# Tuning a helical minibinder against a cupin domain protein

The target is a cupin domain protein from Pseudomonadota: MPFIDLDEVCEEFVTPKHSTAFGRLVTGEQVELGVLRYKKGEGAEPHQHPHEQIFLVLSGVVRATLGGEVRDLHKGQVMHVPPNLLHGIRILEDAEVISAKGIVDGVGHRI

The starting design is a 94-residue minibinder: SYEEEKAEKREAIKQVRDLPEALLRALQGGDKKKLKKVLKNFKKEMKKLEKRYEKKVKKAKNDPELFALFADMLKQLRRVKKRQSQYVEDYLSQ

Folding the sequences together gives this model.
């Protein structure tokens, strides 16, 4: 369906091996969009993958680690994760985010 | 009507939100006995929703718009049930 209403998309914990991200995924052919939420103290353990990822904070505070650099991301701030670069996040205040991730071998966020 | 069935789908999705979230919170709590109880309830309630939409798909075979709406929901329900159950079952088997 080319037009998707997020209220018609089921929520799930999307990457349970690496994170507590909970929310909706819209899966295309080459990219996947996640509308995800986290609670304070949650996050994603440091990991890497071949998928390029762009991570936008809509609300809350996210401590992001990218390579060797650490930065606290607030509303409107973005982390660009190139393929295979080590990264992780820790949620400092309950957050909602948009995560755009490439699809590799038919899989985006559901690794 | 199509719009009424879309509204019903949205209400069912609210239930789907609560069920996987209960699993996640039970997993974070670390009590395997409680997690097993929550998993059993998750499977039971997800199966009820799945069966409801299986019936809707069958009844909609001659209505392409309703069929697509129900088939999409059924696909999502099956994916959520399978993936969330499998992850928790693997955790419990450790």
């Amino acid at each position: 369906m080319p037009f998707i209403d997020l209220d018609e998309v089921c929520e799930e914990f999307v990457t349970p091996k690496h994170s507590t991200a909970f929310g909706r995924l819209v899966t295309g052919e080459q990219v996947e969009l996640g509308v995800l939420r986290y609670k304070k103290g949650e996050g994603a353990e440091p990991h890497q993958h071949p998928h390029e990822q762009i991570f936008l904070v809509l609300s809350g505070v996210v401590r992001a680690t990218l390579g060797g650099e650490v930065r606290d991301l607030h509303k409107g701030q973005v982390m660009h994760v190139p393929p295979n670069l080590l990264h992780g996040i820790r949620i400092l205040e309950d957050a909602e985010v948009i995560s755009a991730k490439g699809i590799v071998d038919g899989v985006g966020h559901r690794i | 009507s199509y719009e009424e069935e879309k509204a019903e789908k949205r209400e069912a999705i609210k239930q789907v939100r609560d069920l996987p979230e209960a699993l996640l919170r039970a997993l974070q709590g670390g009590d395997k006995k409680k997690l097993k109880k929550v998993l059993k309830n998750f499977k039971k309630e997800m199966k009820k929703l799945e069966k409801r939409y299986e019936k809707k798909v069958k009844k909609a075979k001659n209505d392409p718009e309703l069929f697509a709406l129900f088939a999409d929901m059924l696909k999502q329900l099956r994916r959520v049930k399978k993936r969330q159950s499998q992850y928790v079952e693997d955790y419990l088997s450790q």

The site includes the target's acidic loop residues Asp5, Asp7, Glu8, Glu11 and Glu12, along with Cys10, Phe13, Pro16 and Arg110. Nearby strands contribute Phe22, Arg37, Lys39 and Glu42. The binder faces them with helices 1 and 3.

All structures and outcomes here are model predictions rather than experimental results. Each mutant is built on the current lead, initially the starting design, and compared with it. Changes always refer to binder residues.

## Lys9His/Tyr87Asp

In helix 1, Lys9 forms a salt bridge with the target's Glu8. In helix 3, Tyr87 lies against the target's Pro16 and Lys17 and hydrogen-bonds to the Pro16 backbone. How do histidine and aspartate fare here?

The mutant ranks lower, and the model cannot place it confidently. Losing both a positive charge and an aromatic surface may be responsible, though their effects cannot be separated.

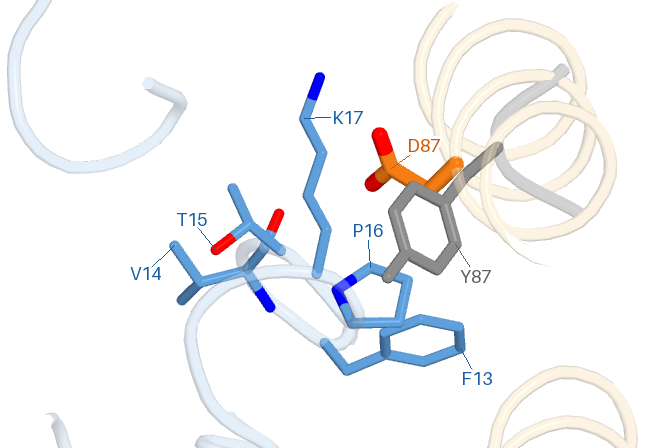
Tyr87Asp near target residues Phe13 to Lys17, with the old side chain gray, the new one orange and the target's residues blue. Dashes in these pictures mark polar contacts in a single prediction; a bond that most other predictions lack is treated as absent in the text.

## Arg17Asn/Val80Arg

Arg17 in helix 1 rests on the target's Glu11, while Val80 in helix 3 only grazes target residues Cys10 to Glu12. What happens when one shrinks and the other grows?

Predicted affinity decreases, and no reliable pose emerges. A long arginine might crowd the loop beside position 80, but either change could be the cause.

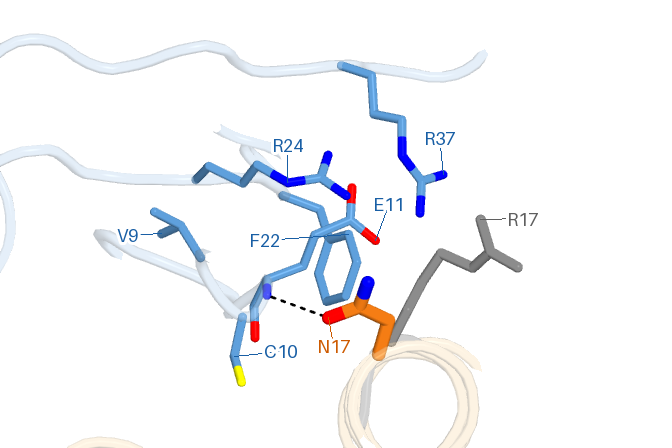
Arg17Asn with the target's Cys10, Glu11, Phe22 and Arg37.

## Arg79Lys/Gln84Leu

Helix 3's Arg79 pairs with the target's Glu12 and leans on its Arg110. Gln84 touches the target's Phe13 and hydrogen-bonds to its backbone. Can lysine and leucine do the same jobs?

The pair is computed to be unfavorable. Lys79 loses the salt bridge yet stays near the like charge of Arg110, and Leu84 touches Phe13 without a hydrogen bond. Lysine may lack the reach that arginine's broad guanidinium group provides.

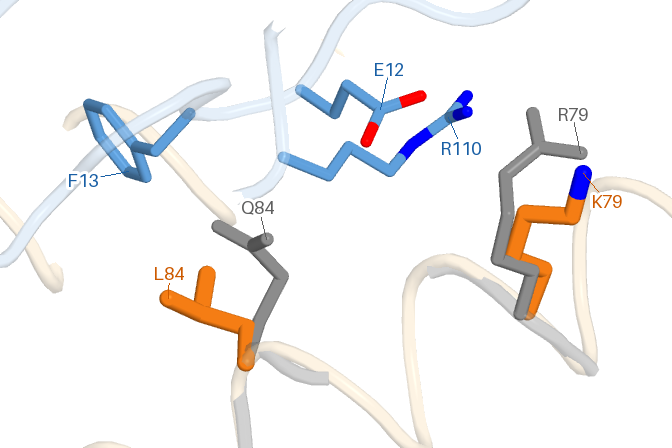
Arg79Lys/Gln84Leu with the target's Glu12, Phe13 and Arg110.

## Lys6Ile/Leu23Val

In helix 1, Lys6 makes a salt bridge to the target's Glu8, and Leu23 brushes the target's Phe13. What do two branched hydrophobic replacements bring?

The ranking is essentially unchanged, so the current lead stays. Ile6 hardly reaches Glu8, and Val23 has no lasting target contact. Neither original contact seems essential in this design.

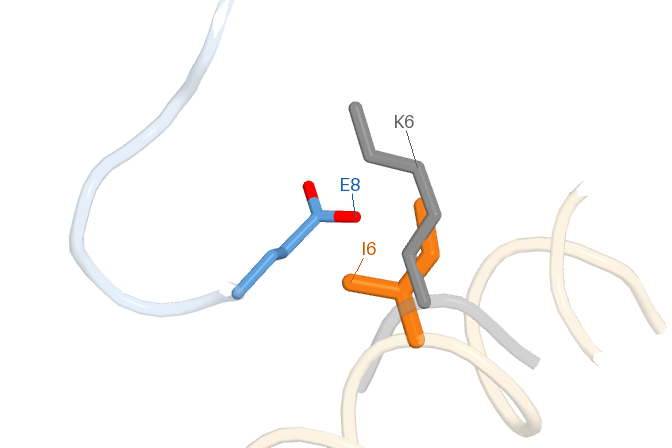
Lys6Ile with the target's Glu8.

## Met73Ala/Arg83Ile

Met73 in helix 3 sits against the target's Cys10. Arg83 engages the target through a Glu12 salt bridge, a hydrogen bond to the Val14 backbone and contact with Arg110. Will smaller nonpolar residues serve?

This mutant is expected to be a weaker binder, and its placement is uncertain. Isoleucine cannot reproduce arginine's polar bonds, a plausible cost, although alanine also offers Cys10 less surface.

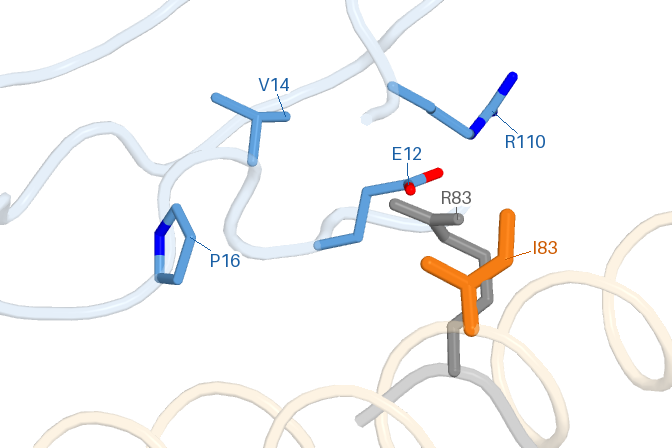
Arg83Ile with the target's Glu12, Val14, Pro16 and Arg110.

## Arg10Lys/Ile13Val

Helix 1's Arg10 forms salt bridges with the target's Asp5 and Glu8 and touches Asp7. Ile13 covers target residues Glu8 to Cys10. Do such conservative changes matter?

They are predicted to improve binding, and the mutant becomes the current lead. Lys10 keeps the Asp5 bridge and lies against Asp7 and Glu8, while Val13 retains isoleucine's partners. Smaller side chains may seat the helix more comfortably, but the contacts offer no clear explanation.

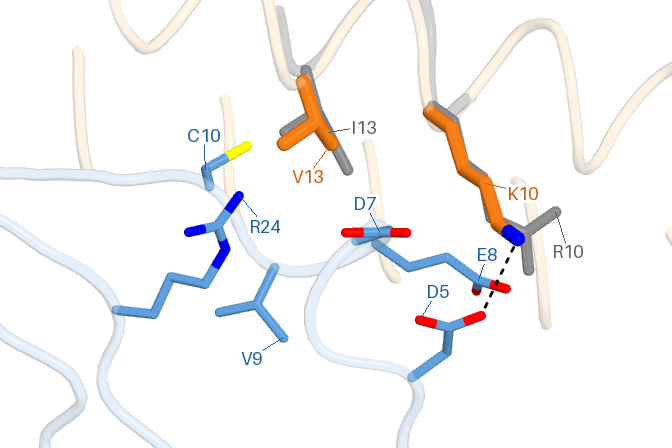
Arg10Lys/Ile13Val with the target's Asp5 and Asp7 to Cys10.

## Lys10Glu/Arg17Ile

Lys10 pairs with the target's Asp5. Arg17 now touches the target's Glu11 and Phe22, close to its positive Arg37. How does the interface respond to an acid and a hydrophobic residue here?

Predicted affinity decreases sharply, leaving no dependable pose. Glu10 would face the acidic Asp5, Asp7 and Glu8, so repulsion is likely, and Ile17 may add to the damage.

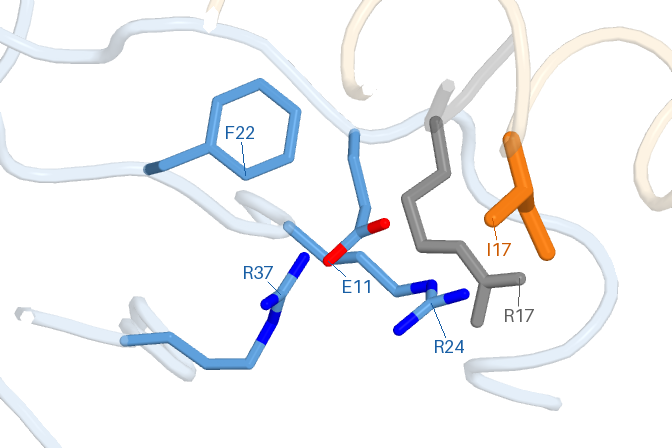
Arg17Ile with the target's Glu11, Phe22, Arg24 and Arg37.

## Leu69Tyr/Gln84Leu

Leu69 in helix 3 scarcely meets the target's Glu8, and Gln84 still bonds to the target's Phe13 backbone. What comes of pairing tyrosine with leucine?

The mutant ranks far lower and has no trustworthy placement. Both mutants carrying Leu84 have fared poorly, suggesting an awkward fit beside Phe13, though neither tests it alone.

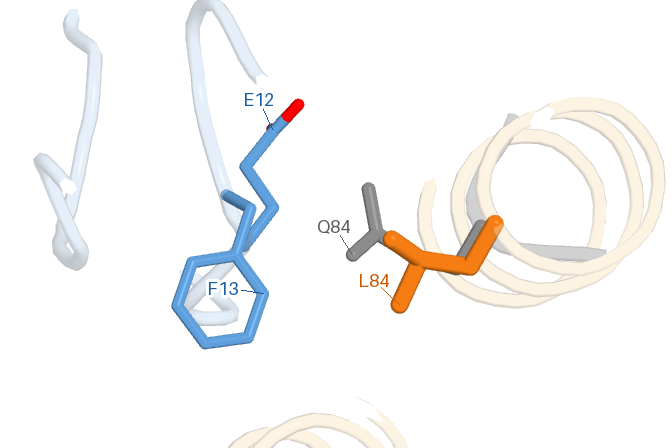
Gln84Leu laid onto the earlier design's pose, with the target's Glu12 and Phe13.

## Lys6Arg/Lys9Ser

Both lysines lie against the target's Glu8 and form salt bridges with it. Are arginine and serine a useful substitute?

The combination is predicted to impair binding. Arg6 keeps its bridge, but Ser9 loses steady contact, and the binder's Met73 leaves the target's Cys10. Serine may be too small to cover Glu8.

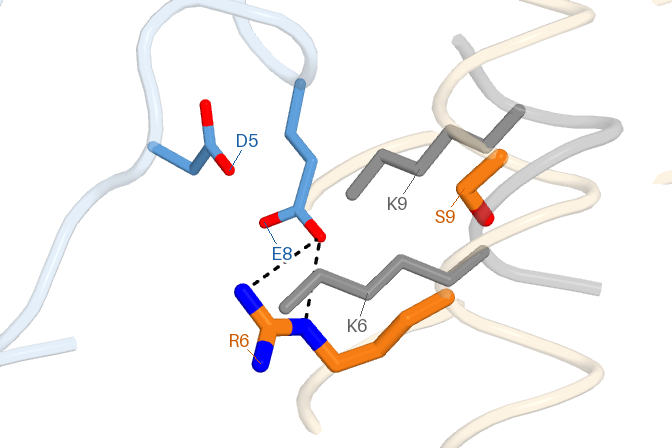
Lys6Arg/Lys9Ser with the target's Asp5 and Glu8.

## Pro20Ile/Leu69Phe

Pro20 in helix 1 rests on the target's Phe22, while Leu69 sits at the fringe of the target's Glu8. What does extra hydrophobic bulk do?

Predicted affinity holds about level, and neither change is kept. Ile20 reaches the target's Phe13 as well as Phe22, Phe69 remains peripheral, and the binder's Lys6 lets go of Glu8. Gains and losses may cancel.

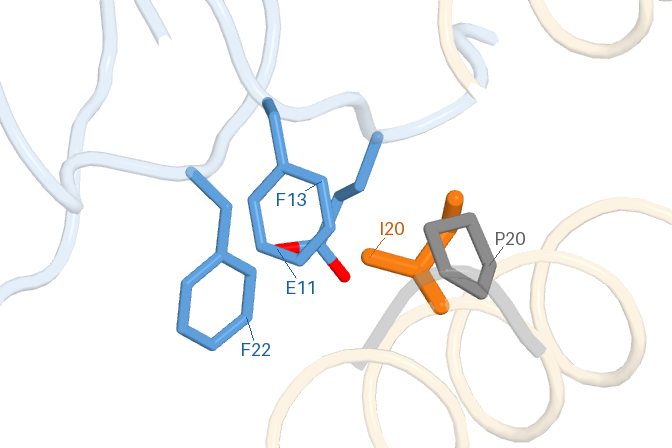
Pro20Ile with the target's Glu11, Phe13 and Phe22.

## Leu69Phe/Arg83Glu

Leu69 has only its faint contact with the target's Glu8, whereas Arg83 bonds to the target's Glu12 and Val14 backbone, beside its Arg110. How do phenylalanine and a reversed charge play out?

They are computed to be strongly unfavorable, with no convincing pose. Phe69 was tolerated in the previous mutant, so suspicion falls on Glu83. It might attract Arg110, but it would repel Glu12 and cannot donate the backbone hydrogen bond.

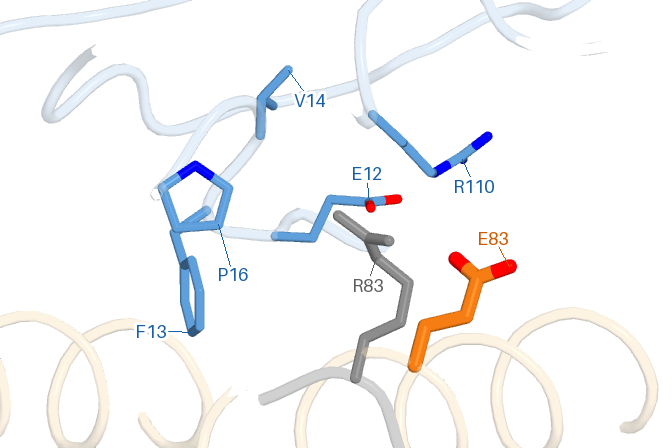
Arg83Glu with the target's Glu12, Val14, Pro16 and Arg110.

## Lys9Val

Lys9 offers the target's Glu8 both a charge and a hydrocarbon stem to rest against. What happens with valine alone?

The mutant ranks about the same and is set aside. Val9 still touches Glu8, without a salt bridge. Together with the serine mutant, this suggests that covering Glu8 matters more here than charge.

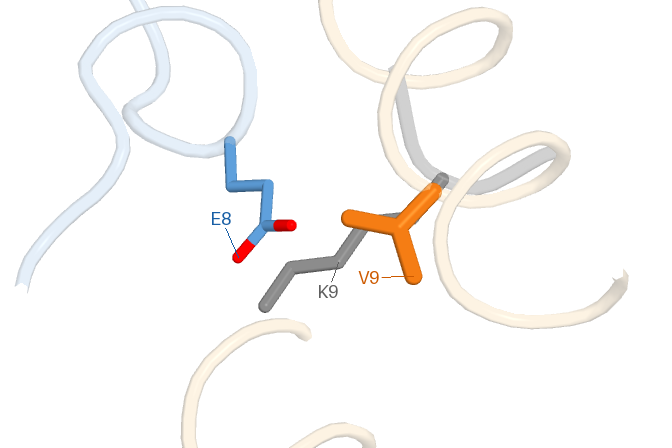
Lys9Val with the target's Glu8.

## Arg17Asn/Leu24Arg

Arg17 contacts the target's Glu11 and Phe22 near its Arg37, and Leu24 in helix 1 touches the target's Phe13. What follows when the arginine effectively moves along the helix?

Predicted affinity increases, and both changes enter the current lead. Asn17 hydrogen-bonds to the Glu11 backbone. The binder's Arg24 keeps the Phe13 contact and gains a salt bridge to the target's Glu42, despite approaching Arg37. These new bonds probably share the credit, and Val80Arg now looks the likelier problem in the earlier Asn17 mutant.

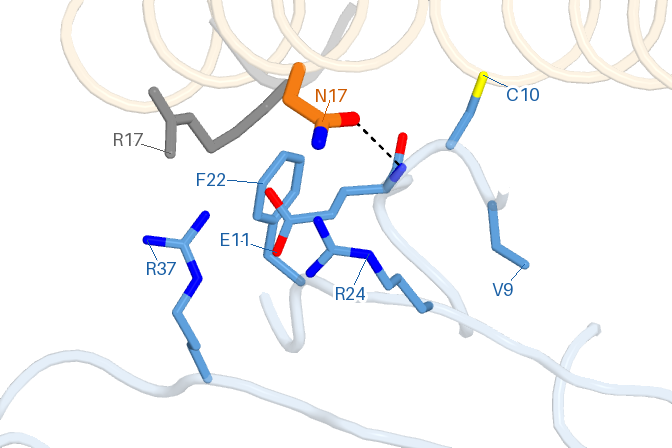
Arg17Asn with the target's Val9 to Glu11, Phe22, Arg24 and Arg37.

## Lys6Arg/Gln84Ala

Lys6 pairs with the target's Glu8. Gln84 touches the target's Glu12 and Phe13 and bonds to the Phe13 backbone. How do arginine and alanine compare?

The mutant ranks higher and takes over as the current lead. Arg6 bridges to the target's Asp5 as well as Glu8. Ala84 still touches Phe13, whose backbone now bonds to the binder's Arg83. Alanine may leave room for a closer fit that leucine would not, though Arg6 could equally explain the gain.

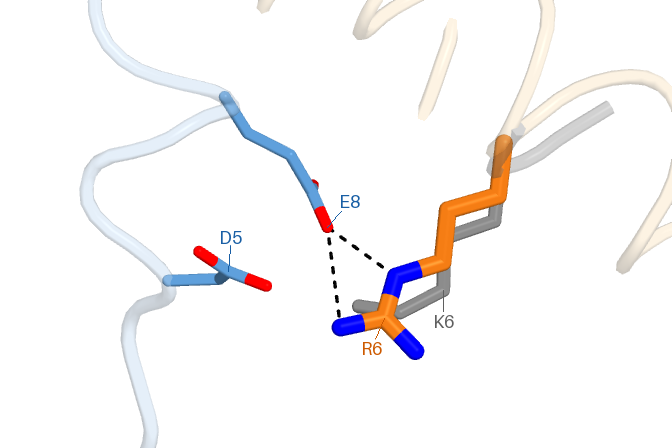
Lys6Arg with the target's Asp5 and Glu8.

## Asn17Ile/Leu69Ile

Asn17 hydrogen-bonds to the target's Glu11 backbone, and Leu69 skims the target's Glu8. How does isoleucine suit these positions?

This mutant is expected to be a much weaker binder. Ile17 touches Glu11 without the hydrogen bond, Ile69 makes no steady contact, and the binder's Arg6 loses the target's Asp5. Both Ile17 mutants rank far lower, suggesting that this position prefers a polar side chain.

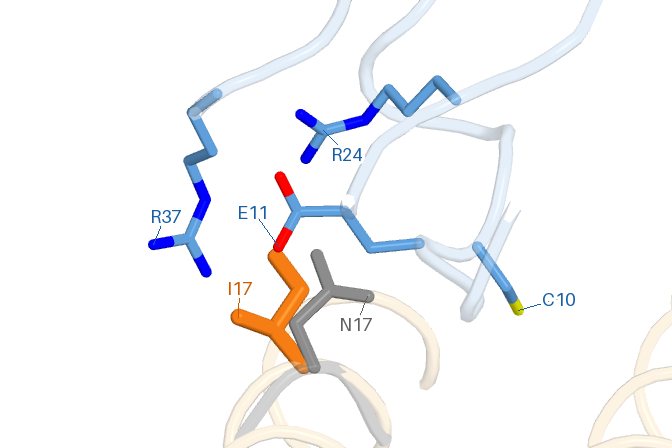
Asn17Ile with the target's Cys10, Glu11, Arg24 and Arg37.

## Arg6Met/Tyr87Arg

Arg6 bridges the target's Asp5 and Glu8, and Tyr87 lies over the target's Phe13 and Pro16. Can methionine and arginine stand in?

The changes are predicted to impair binding. Met6 touches Glu8 but forms no salt bridges, while Arg87 keeps tyrosine's partners. Position 6 tolerated isoleucine earlier, so the cost may lie in the newer Asp5 bridge or in losing the aromatic ring.

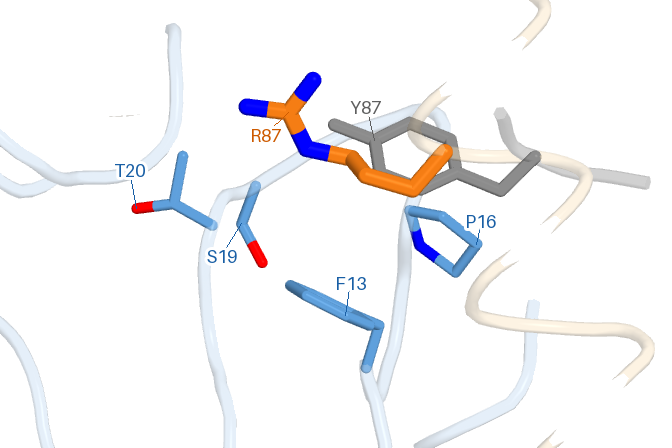
Tyr87Arg with the target's Phe13, Pro16, Ser19 and Thr20.

## Pro20Ser

Pro20 meets the target's Phe22 from within helix 1. What does a small polar residue do there?

The change is computed to be favorable and is kept. Ser20 also touches Phe22, so the contacts do not explain the gain. Serine restores the backbone NH that proline lacks and may relax the helix. Isoleucine would too, but its bulk or its accompanying change may have offset that benefit.

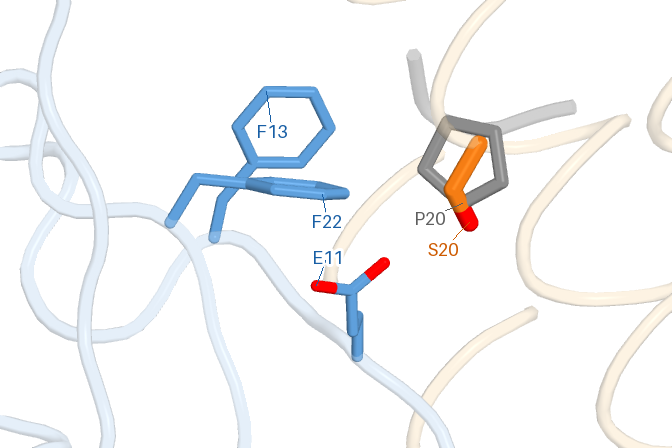
Pro20Ser with the target's Glu11, Phe13 and Phe22.

## What this target wants from a binder

The best design carries Lys6Arg/Arg10Lys/Ile13Val/Arg17Asn/Pro20Ser/Leu24Arg/Gln84Ala and ranks far higher than the start, with a confidently predicted interface.

Its sequence is: SYEEERAEKKEAVKQVNDLSEALRRALQGGDKKKLKKVLKNFKKEMKKLEKRYEKKVKKAKNDPELFALFADMLKQLRRVKKRASQYVEDYLSQ

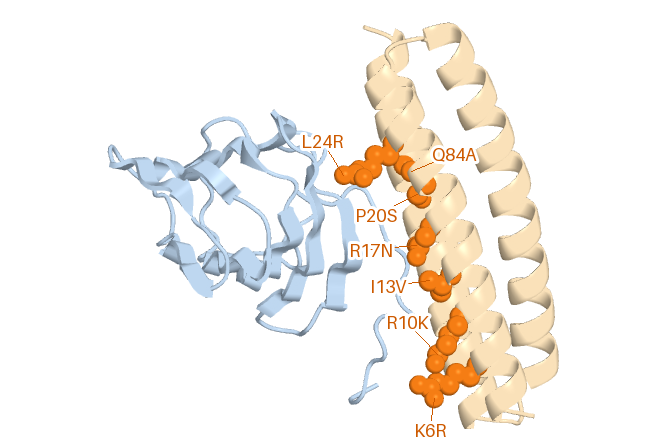
The final complex, with the target pale blue, the binder pale orange and side chains that differ from the start as orange spheres.

The predictions favor positive side chains facing the target's acidic loop: binder Arg6 and Lys10 toward Asp5 and Glu8, and Arg79 and Arg83 toward Glu12. Binder position 9 can trade its charge for nonpolar contact. The target's backbone offers further grip, through binder Asn17, Gln76 and Arg83.

The target's Cys10 is covered by binder Val13 and Val16, and its Phe13 by Leu23, Arg24, Leu27, Ala84 and Tyr87. Small residues suit binder positions 20 and 84, and the binder's long Arg24 reaches the target's Glu42.

The predictions argue against acids at binder positions 10, 83 and 87, isoleucine at 17, arginine at 80 and leucine at 84, and show no benefit from altering position 69. These warnings come from paired changes, so each remains an inference.